Designing an antibody against a LuxR-type helix-turn-helix domain

The starting design is an antibody Fv that sits across helices and connecting loops of its target, an HTH luxR-type domain-containing protein from Roseobacteraceae. Every structure and binding effect here comes from computation, not measurement.

Target: MSGLGHRESQIARDYASGESYQQIADRLCLAPSTVRTHLAAIYRKLGVSSKLDLRDRLGAGALHGGSLRDRN

Starting design: VH: EVQLQQSGAELVRAGSSVKMSCKASGYTFTEQPMNWVKQRPGQGLEWIGYIFPGNGITKYNEKFKGKTTLTVDKSSSTAYMQLRSLTSEDSAVYFCARGRMDGGFIAMDYWGQGTTLTVSS VL: DIQMTQTTSSLSASLGDRVTISCRASQDIEDLLNWYQQKPDGTVKLLIYYADDLYSGVPSRFSGSGSGTDYSLTISNLEQEDIATYFCQQGFGTPLTFGGGTKLEIK

This is the structural model for those sequences.
Amino acid sequence: MSGLGHRESQIARDYASGESYQQIADRLCLAPSTVRTHLAAIYRKLGVSSKLDLRDRLGAGALHGGSLRDRN
Amino acid sequence: EVQLQQSGAELVRAGSSVKMSCKASGYTFTEQPMNWVKQRPGQGLEWIGYIFPGNGITKYNEKFKGKTTLTVDKSSSTAYMQLRSLTSEDSAVYFCARGRMDGGFIAMDYWGQGTTLTVSS
Amino acid sequence: DIQMTQTTSSLSASLGDRVTISCRASQDIEDLLNWYQQKPDGTVKLLIYYADDLYSGVPSRFSGSGSGTDYSLTISNLEQEDIATYFCQQGFGTPLTFGGGTKLEIK
């Protein structure tokens, strides 16, 4: 994964899943600024600039076919 | 101080191409994406796409795919946008805008002054 | 694509008034919403990001609020320099999209 460290990978998945940076910071016992710095690095490394693009880049799309499968 | 200086107004004939520039200063050019935005007279704003100067990754609004090419020259901290096969629908002001990455969210925190493109038939 | 709607295209108010400009997204955008000011000379500045965070150097009479699909920009103590068009913009998904703008005029 494009040079993401373990902490970065966790933060990327959590953010892509719908958590805010504040929720991630609270859960991981990190300063919000630390989470924001990690997210900026993640975006830069992956070349994404939106939450949905991050979600798509991480392969969070359903393995069972088409865009936005009706399992929501 | 962050500045984005865009190239001057262009008057071009339909069917031709144009390449406009956006010179960045006051920050590390490779650390932030550069966005491009179109504004037709009296109209709203349309996002064209962005380029990450550090790795060259681009994303285009599908509406502008095939119409536009975004590139950078890292040595001069300059972003470029080429528009091809020009029609009157391309007459507009075009802005470059720096994407500030903060908290996994990109806001366009500095905008160039705009380049006016007029396409004549 | 995520549609951003500013139903009020123009708004007239008096100096010192409090005005509120609304913006609605076609889906939940998780507070990933920016507000921009475009002055009559065409210059564009960021005012608010993340729905309610004031950008550095922006006067405190500007504030943002909202969540989910409904967002607002509030300008208190309206000043002459606030004559501008205001745009919301979602950053949740590409293509990044803007509202149609709300032109503010002062009586």

Numbering is sequential along each chain. The heavy chain covers target A40, Y43, R44 and the G47–S49 loop, and forms salt bridges with target R36 and D53. The light chain meets target Y21 and K51–D53. Each round is compared with the working design, the best so far.

1. What does heavy-chain I57V + M101F + light-chain G93Y do? I57 rests on target G47, M101 lies against target A40, Y43 and R44, and G93 grazes target S50 and L52. Result: The variant is predicted to bind far worse, with no reliable placement on the target. The new rings may crowd the interface, but no substitution can be singled out.

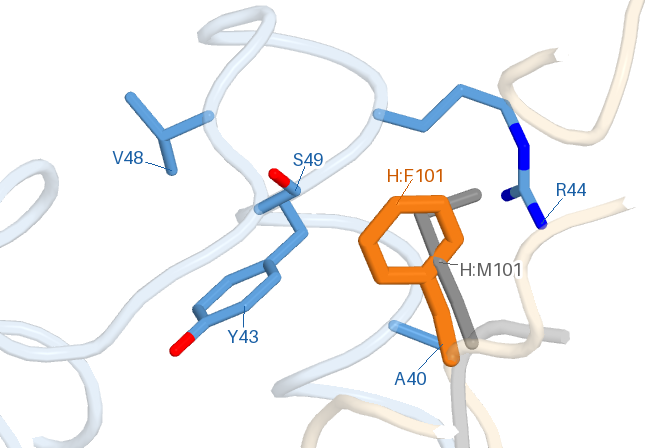
Heavy-chain M101F overlaid on the earlier pose near target A40, Y43 and R44, with the old side chain gray, the new one orange and target residues blue. Throughout, dashed lines are the polar contacts of just the one model drawn; only those that persist from model to model count as bonds in the text.

2. How does heavy-chain F105T + light-chain L32V fare? F105 brushes target Y15 and Y43, while L32 leans on target K51. Result: The pair is predicted to be tolerated, without improvement, so the starting design stays. Both smaller residues only skim the target. New contacts from light-chain Y50 to target S20 and light-chain D53 to target Y21 may offset the lost packing.

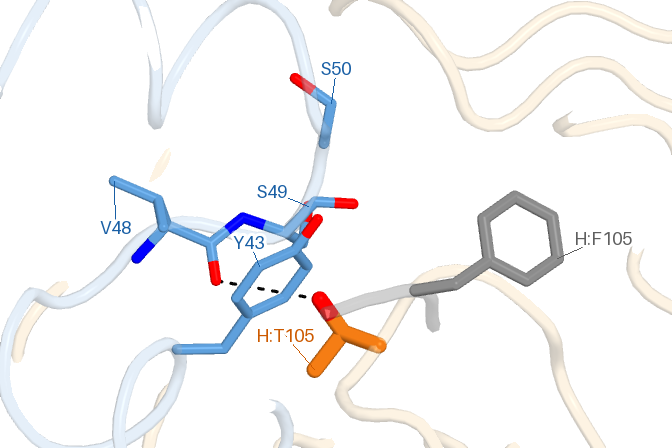
Heavy-chain F105T near target Y43, with the old binder overlaid on the new pose.

3. What follows from heavy-chain Y50H + M101Q + light-chain G91T? Y50 hydrogen-bonds to target G47 and S49, M101 lies against target A40, Y43 and R44, and G91 grazes target S49–K51. Result: This is a predicted gain, and all three substitutions enter the working design. H50 retains the S49 side-chain bond but loses the backbone bonds, and T91 remains a light contact. Q101 keeps the packing on A40 and Y43 and hydrogen-bonds to the R44 backbone. A slender side chain with a polar tip plausibly suits this helix end, though its share is not isolated.

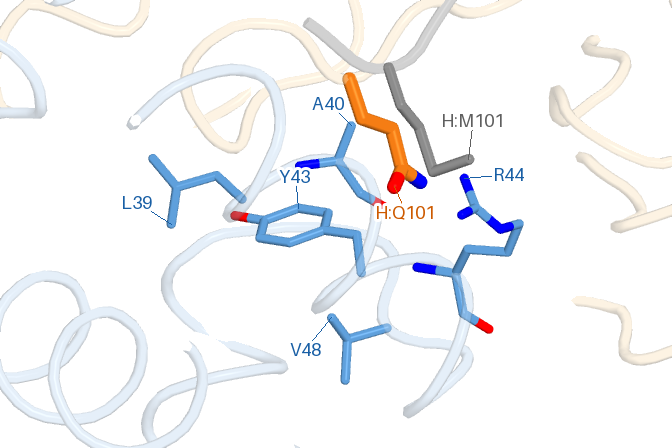
Heavy-chain M101Q beside target A40, Y43 and R44.

4. What about heavy-chain Q101R + light-chain F92S? Q101 contacts target A40, Y43 and R44, while F92 packs against target K51 and L52 and bonds to their backbone. Result: The pair is predicted to be very damaging, and no dependable pose emerges. Arginine brings positive charge near target R44 and serine gives up a hydrophobic ring; either could be responsible.

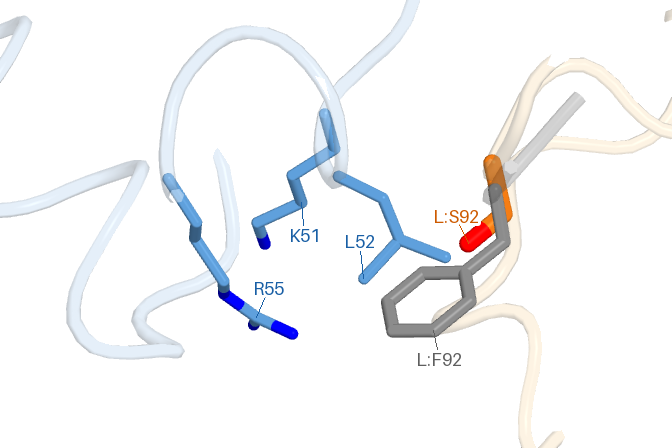
Light-chain F92S beside target K51, L52 and R55.

5. What is the effect of heavy-chain G99E + light-chain L32N? G99 has no lasting target contact, and L32 leans on target K51. Result: The prediction is a large loss, with no trustworthy binding pose. Burying an acid or making the leucine site polar might be costly, but there are no contacts to settle it.

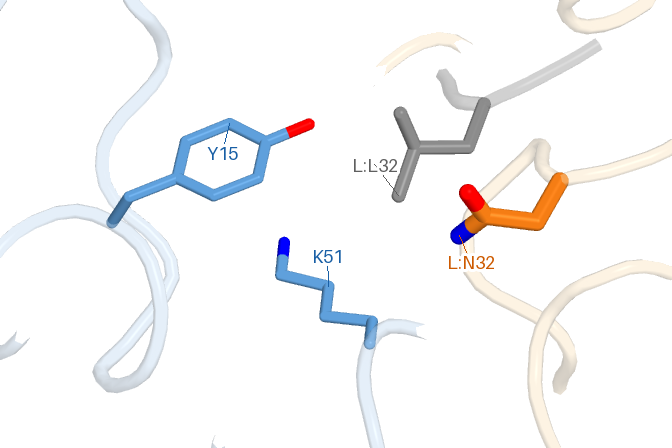
Light-chain L32N near target Y15 and K51.

6. How does heavy-chain G103V + F105L + light-chain D53S compare? The G103 backbone hydrogen-bonds to target Y15, F105 brushes target Y15 and Y43, and light-chain D53 bonds to target Y21. Result: The set is predicted to be harmless but no better, and is not kept. L105 nestles against target Y15, L39 and Y43, while V103 and S53 lose contact and heavy-chain Q101 loses its bond to target R44. Added packing may balance the missing hydrogen bonds.

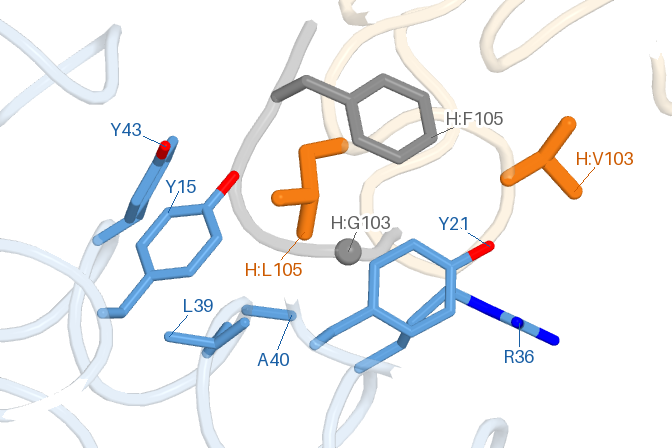
Heavy-chain G103V + F105L near target Y15, L39 and Y43.

7. What does heavy-chain G99K do alone? The glycine makes no persistent contact with the target. Result: Lysine is predicted to stabilize the complex greatly and joins the working design. It hydrogen-bonds to the backbone of target S49, and the pose shifts. Heavy-chain Q101 trades its target R44 bond for one to S49, and light-chain E30 settles against target S20. The likely reason is that a long, flexible donor can reach a loop carbonyl that glycine cannot.

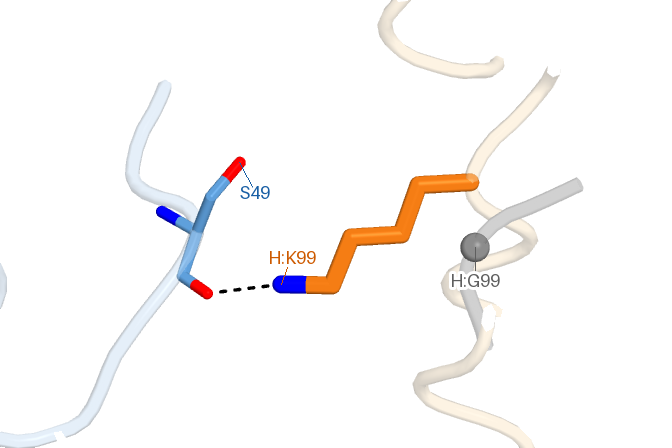
Heavy-chain G99K beside target S49.

8. What happens with heavy-chain K99Y + I106W? K99 bonds to the target S49 backbone, and I106 rests on target Y43. Result: Binding is predicted to be far worse. Y99 still bonds to S49 and W106 reaches target L39 as well as Y43, but heavy-chain Q101 loses its S49 bond and light-chain contacts with target S20 and Q22 disappear. The bulky rings may disturb the surrounding fit.

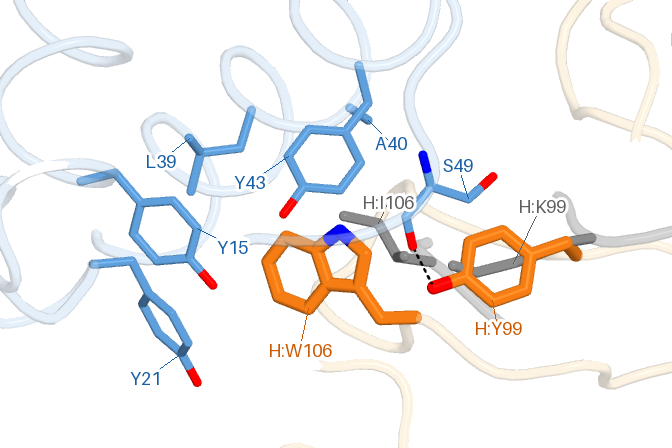
Heavy-chain K99Y + I106W near target L39, Y43 and S49.

9. How does heavy-chain G104D fare? G104 lightly touches target R36, T37 and A40. Result: The substitution is predicted to be very harmful. Aspartate bonds to target Y15 and meets Y21 rather than pairing with R36. The pose shifts, and heavy-chain Q101 loses its bond to target S49. This turn probably needs glycine's small size or flexibility.

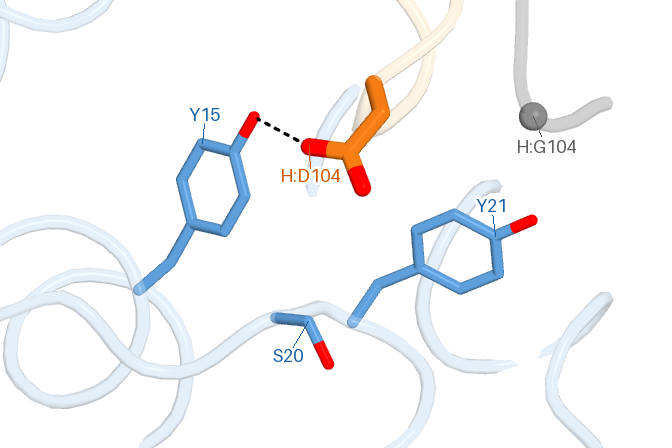
Heavy-chain G104D near target Y15, S20 and Y21, with the old binder overlaid on the new pose.

10. And heavy-chain H50Y + I57R + G104D? H50 bonds to target S49, I57 now has no regular contact, and G104 skims target R36, T37 and A40. Result: Another large predicted loss comes with a shifted pose. Y50 covers target G47–S49, and D104 again bonds to target Y15. The new arginine bonds to the backbone of target K45 and L46 but approaches the like charge of target R57. G104D alone was damaging in the prediction, so the others cannot be judged here.

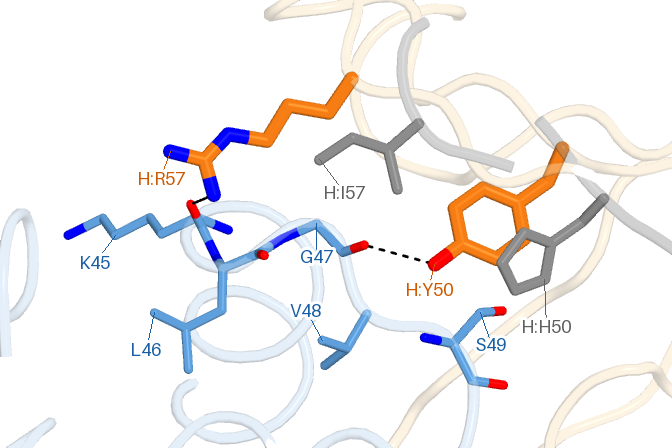
Heavy-chain H50Y + I57R along target K45–S49.

11. What does heavy-chain Q101W do? Q101 lies against target Y43 and hydrogen-bonds to target S49 and the V48 backbone. Result: Tryptophan is predicted to destabilize the complex severely. It packs against target A40 and Y43 but makes neither loop bond. A large, rigid ring seems a poor replacement for a slim chain that can reach the loop.

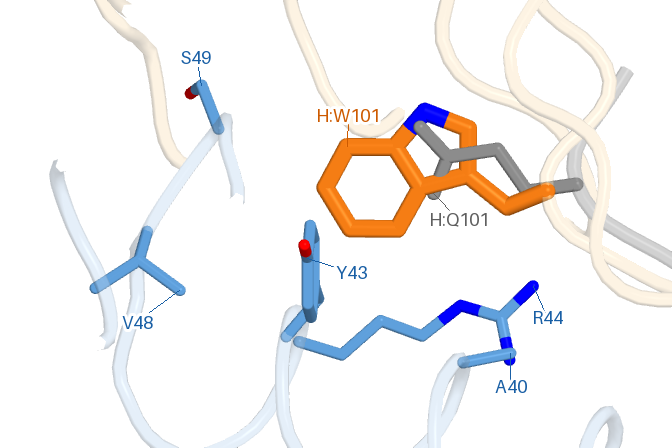
Heavy-chain Q101W near target A40, Y43, V48 and S49, with the old binder overlaid on the new pose.

12. What comes of heavy-chain K59Y + light-chain T91S? K59 forms a salt bridge with target D53, and T91 grazes target S49–K51. Result: This variant is predicted to bind much worse. Y59 hydrogen-bonds to target D53 without the charge pairing, and S91 makes only faint contact. The pose shifts, pulling heavy-chain Q101 off target Y43 and V48. The missing salt bridge is a plausible cause, though not an isolated one.

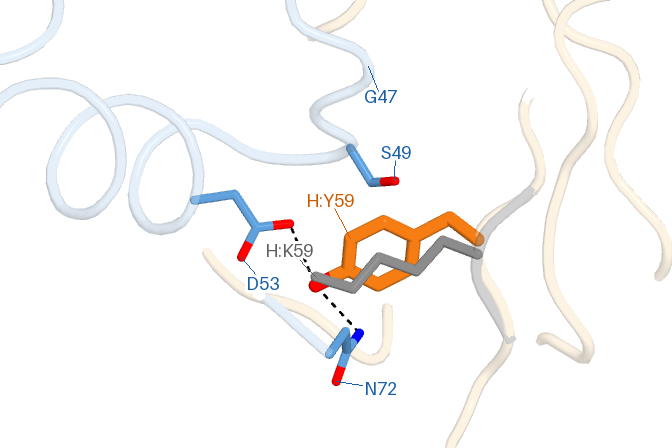
Heavy-chain K59Y near target S49 and D53, with the old binder overlaid on the new pose.

13. How does light-chain Y49E + F92I + T94N compare? Framework residue Y49 has no sustained contact, F92 grips target K51 and L52, and T94 bonds to target S50 and D53. Result: The combination is predicted to be highly damaging. E49 just reaches target R36, and I92 keeps the backbone bonds but loses packing on L52. N94 adds bonds to target S49 and S50, yet heavy-chain H50 and K99 lose theirs to S49 as the pose shifts. The new bonds may come at the expense of better ones.

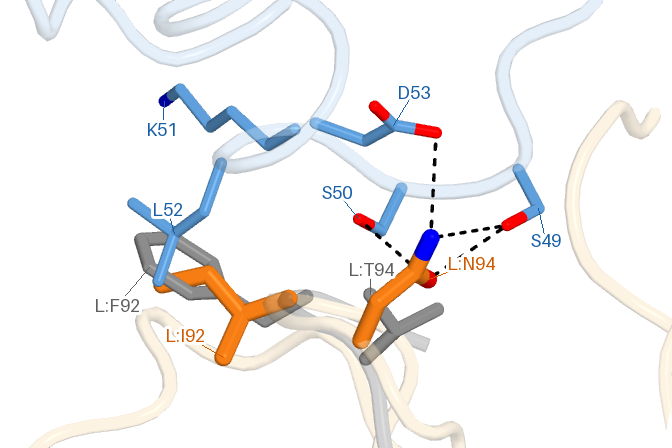
Light-chain F92I + T94N along target S49–D53.

14. What about light-chain E30S + Y50F + T91S? E30 touches target S20 and forms a salt bridge with target K51, Y50 lies against target Y21 and R36, and T91 grazes target S49–K51. Result: The predicted loss is large, and the antibody finds no convincing pose. Removing the charge opposite K51 may matter, but the tyrosine hydroxyl and threonine methyl go with it.

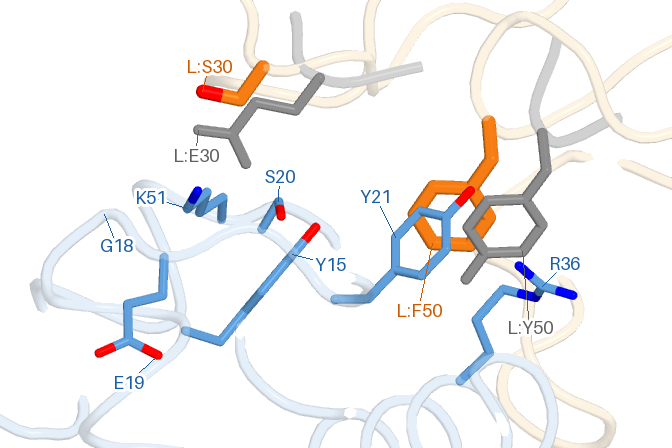
Light-chain E30S + Y50F near target S20, Y21, R36 and K51.

15. What is the effect of heavy-chain H50Y + F105I? H50 hydrogen-bonds to target S49, and F105 brushes target A40. Result: The pair is predicted to be advantageous and is carried forward. Y50 packs against S49, while I105 still only brushes A40. Heavy-chain K99 gains a bond to the S49 side chain, and the heavy-chain Q101 backbone bonds to target R44. The loop seems to be held more snugly, although neither substitution can take the credit alone.

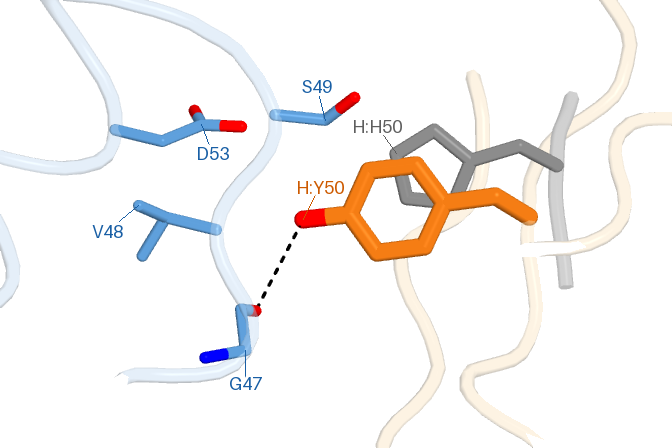
Heavy-chain H50Y beside target G47, V48 and S49.

16. What does light-chain Y50D do? This tyrosine lies against target Y21 and R36. Result: Aspartate is predicted to be very harmful. It forms a salt bridge with R36 but gives up the ring's packing, and heavy-chain Q101 loses its bond to target R44. An exposed charge pair apparently cannot replace broad aromatic contact here.

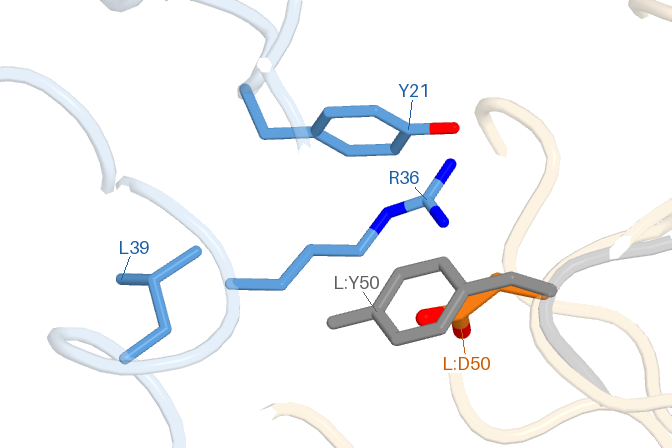
Light-chain Y50D near target Y21, R36 and L39.

17. How does heavy-chain I106L + light-chain E30A + T94S fare? I106 rests on target A40 and Y43, E30 pairs with target K51, and T94 both touches and hydrogen-bonds to target D53. Result: The set is predicted to bind far worse and is dropped. L106 keeps the same partners, S94 retains the bond but not the packing, and A30 loses contact altogether. As in round 14, the missing K51 salt bridge is a likely contributor.

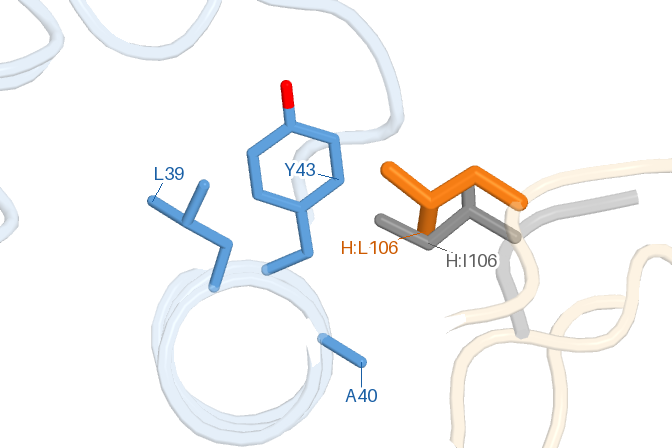
Heavy-chain I106L beside target L39, A40 and Y43.

The best design comes from round 15 and is predicted to bind far better than the start, with a confidently modelled interface. It carries heavy-chain G99K + M101Q + F105I + light-chain G91T, with heavy-chain position 50 back to tyrosine.

Final design: VH: EVQLQQSGAELVRAGSSVKMSCKASGYTFTEQPMNWVKQRPGQGLEWIGYIFPGNGITKYNEKFKGKTTLTVDKSSSTAYMQLRSLTSEDSAVYFCARKRQDGGIIAMDYWGQGTTLTVSS VL: DIQMTQTTSSLSASLGDRVTISCRASQDIEDLLNWYQQKPDGTVKLLIYYADDLYSGVPSRFSGSGSGTDYSLTISNLEQEDIATYFCQQTFGTPLTFGGGTKLEIK

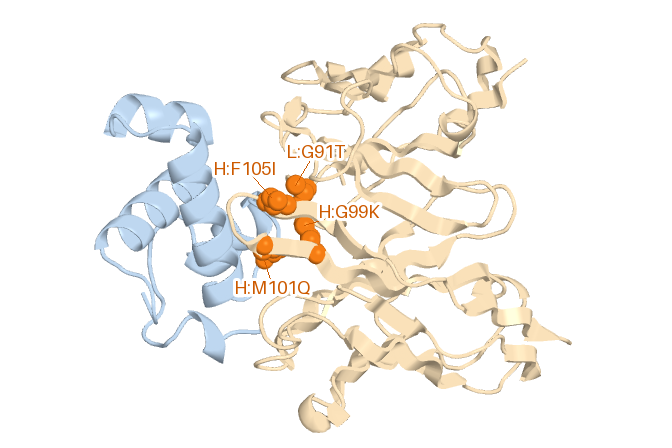
The final complex, with the target pale blue, the binder pale orange and side chains that differ from the start as orange spheres.

For this target, the predictions favor a binder that surrounds the loop at S49. Long, slender hydrogen-bond donors, heavy-chain K99 and Q101, reach into it, while heavy-chain Y50 and F52 pack alongside and light-chain T91 bonds to its backbone. Aliphatic heavy-chain I106 covers target A40 and Y43. Aromatic light-chain Y50 meets target Y21 and R36, and light-chain F92 covers target K51 and L52. Opposite charges flank the loop, with light-chain E30 facing target K51 and heavy-chain K59 facing target D53, which light-chain T94 also holds. Heavy-chain position 105 is comparatively permissive.

The clearest things to avoid, each tested alone, are tryptophan at heavy-chain 101 and aspartate at heavy-chain 104 or light-chain 50. Combined substitutions also argue, less directly, against removing the flanking salt bridges, replacing light-chain F92, or adding bulky rings at heavy-chain 99 and 106. The predictions favor new hydrogen bonds that preserve the surrounding fit, especially around target S49.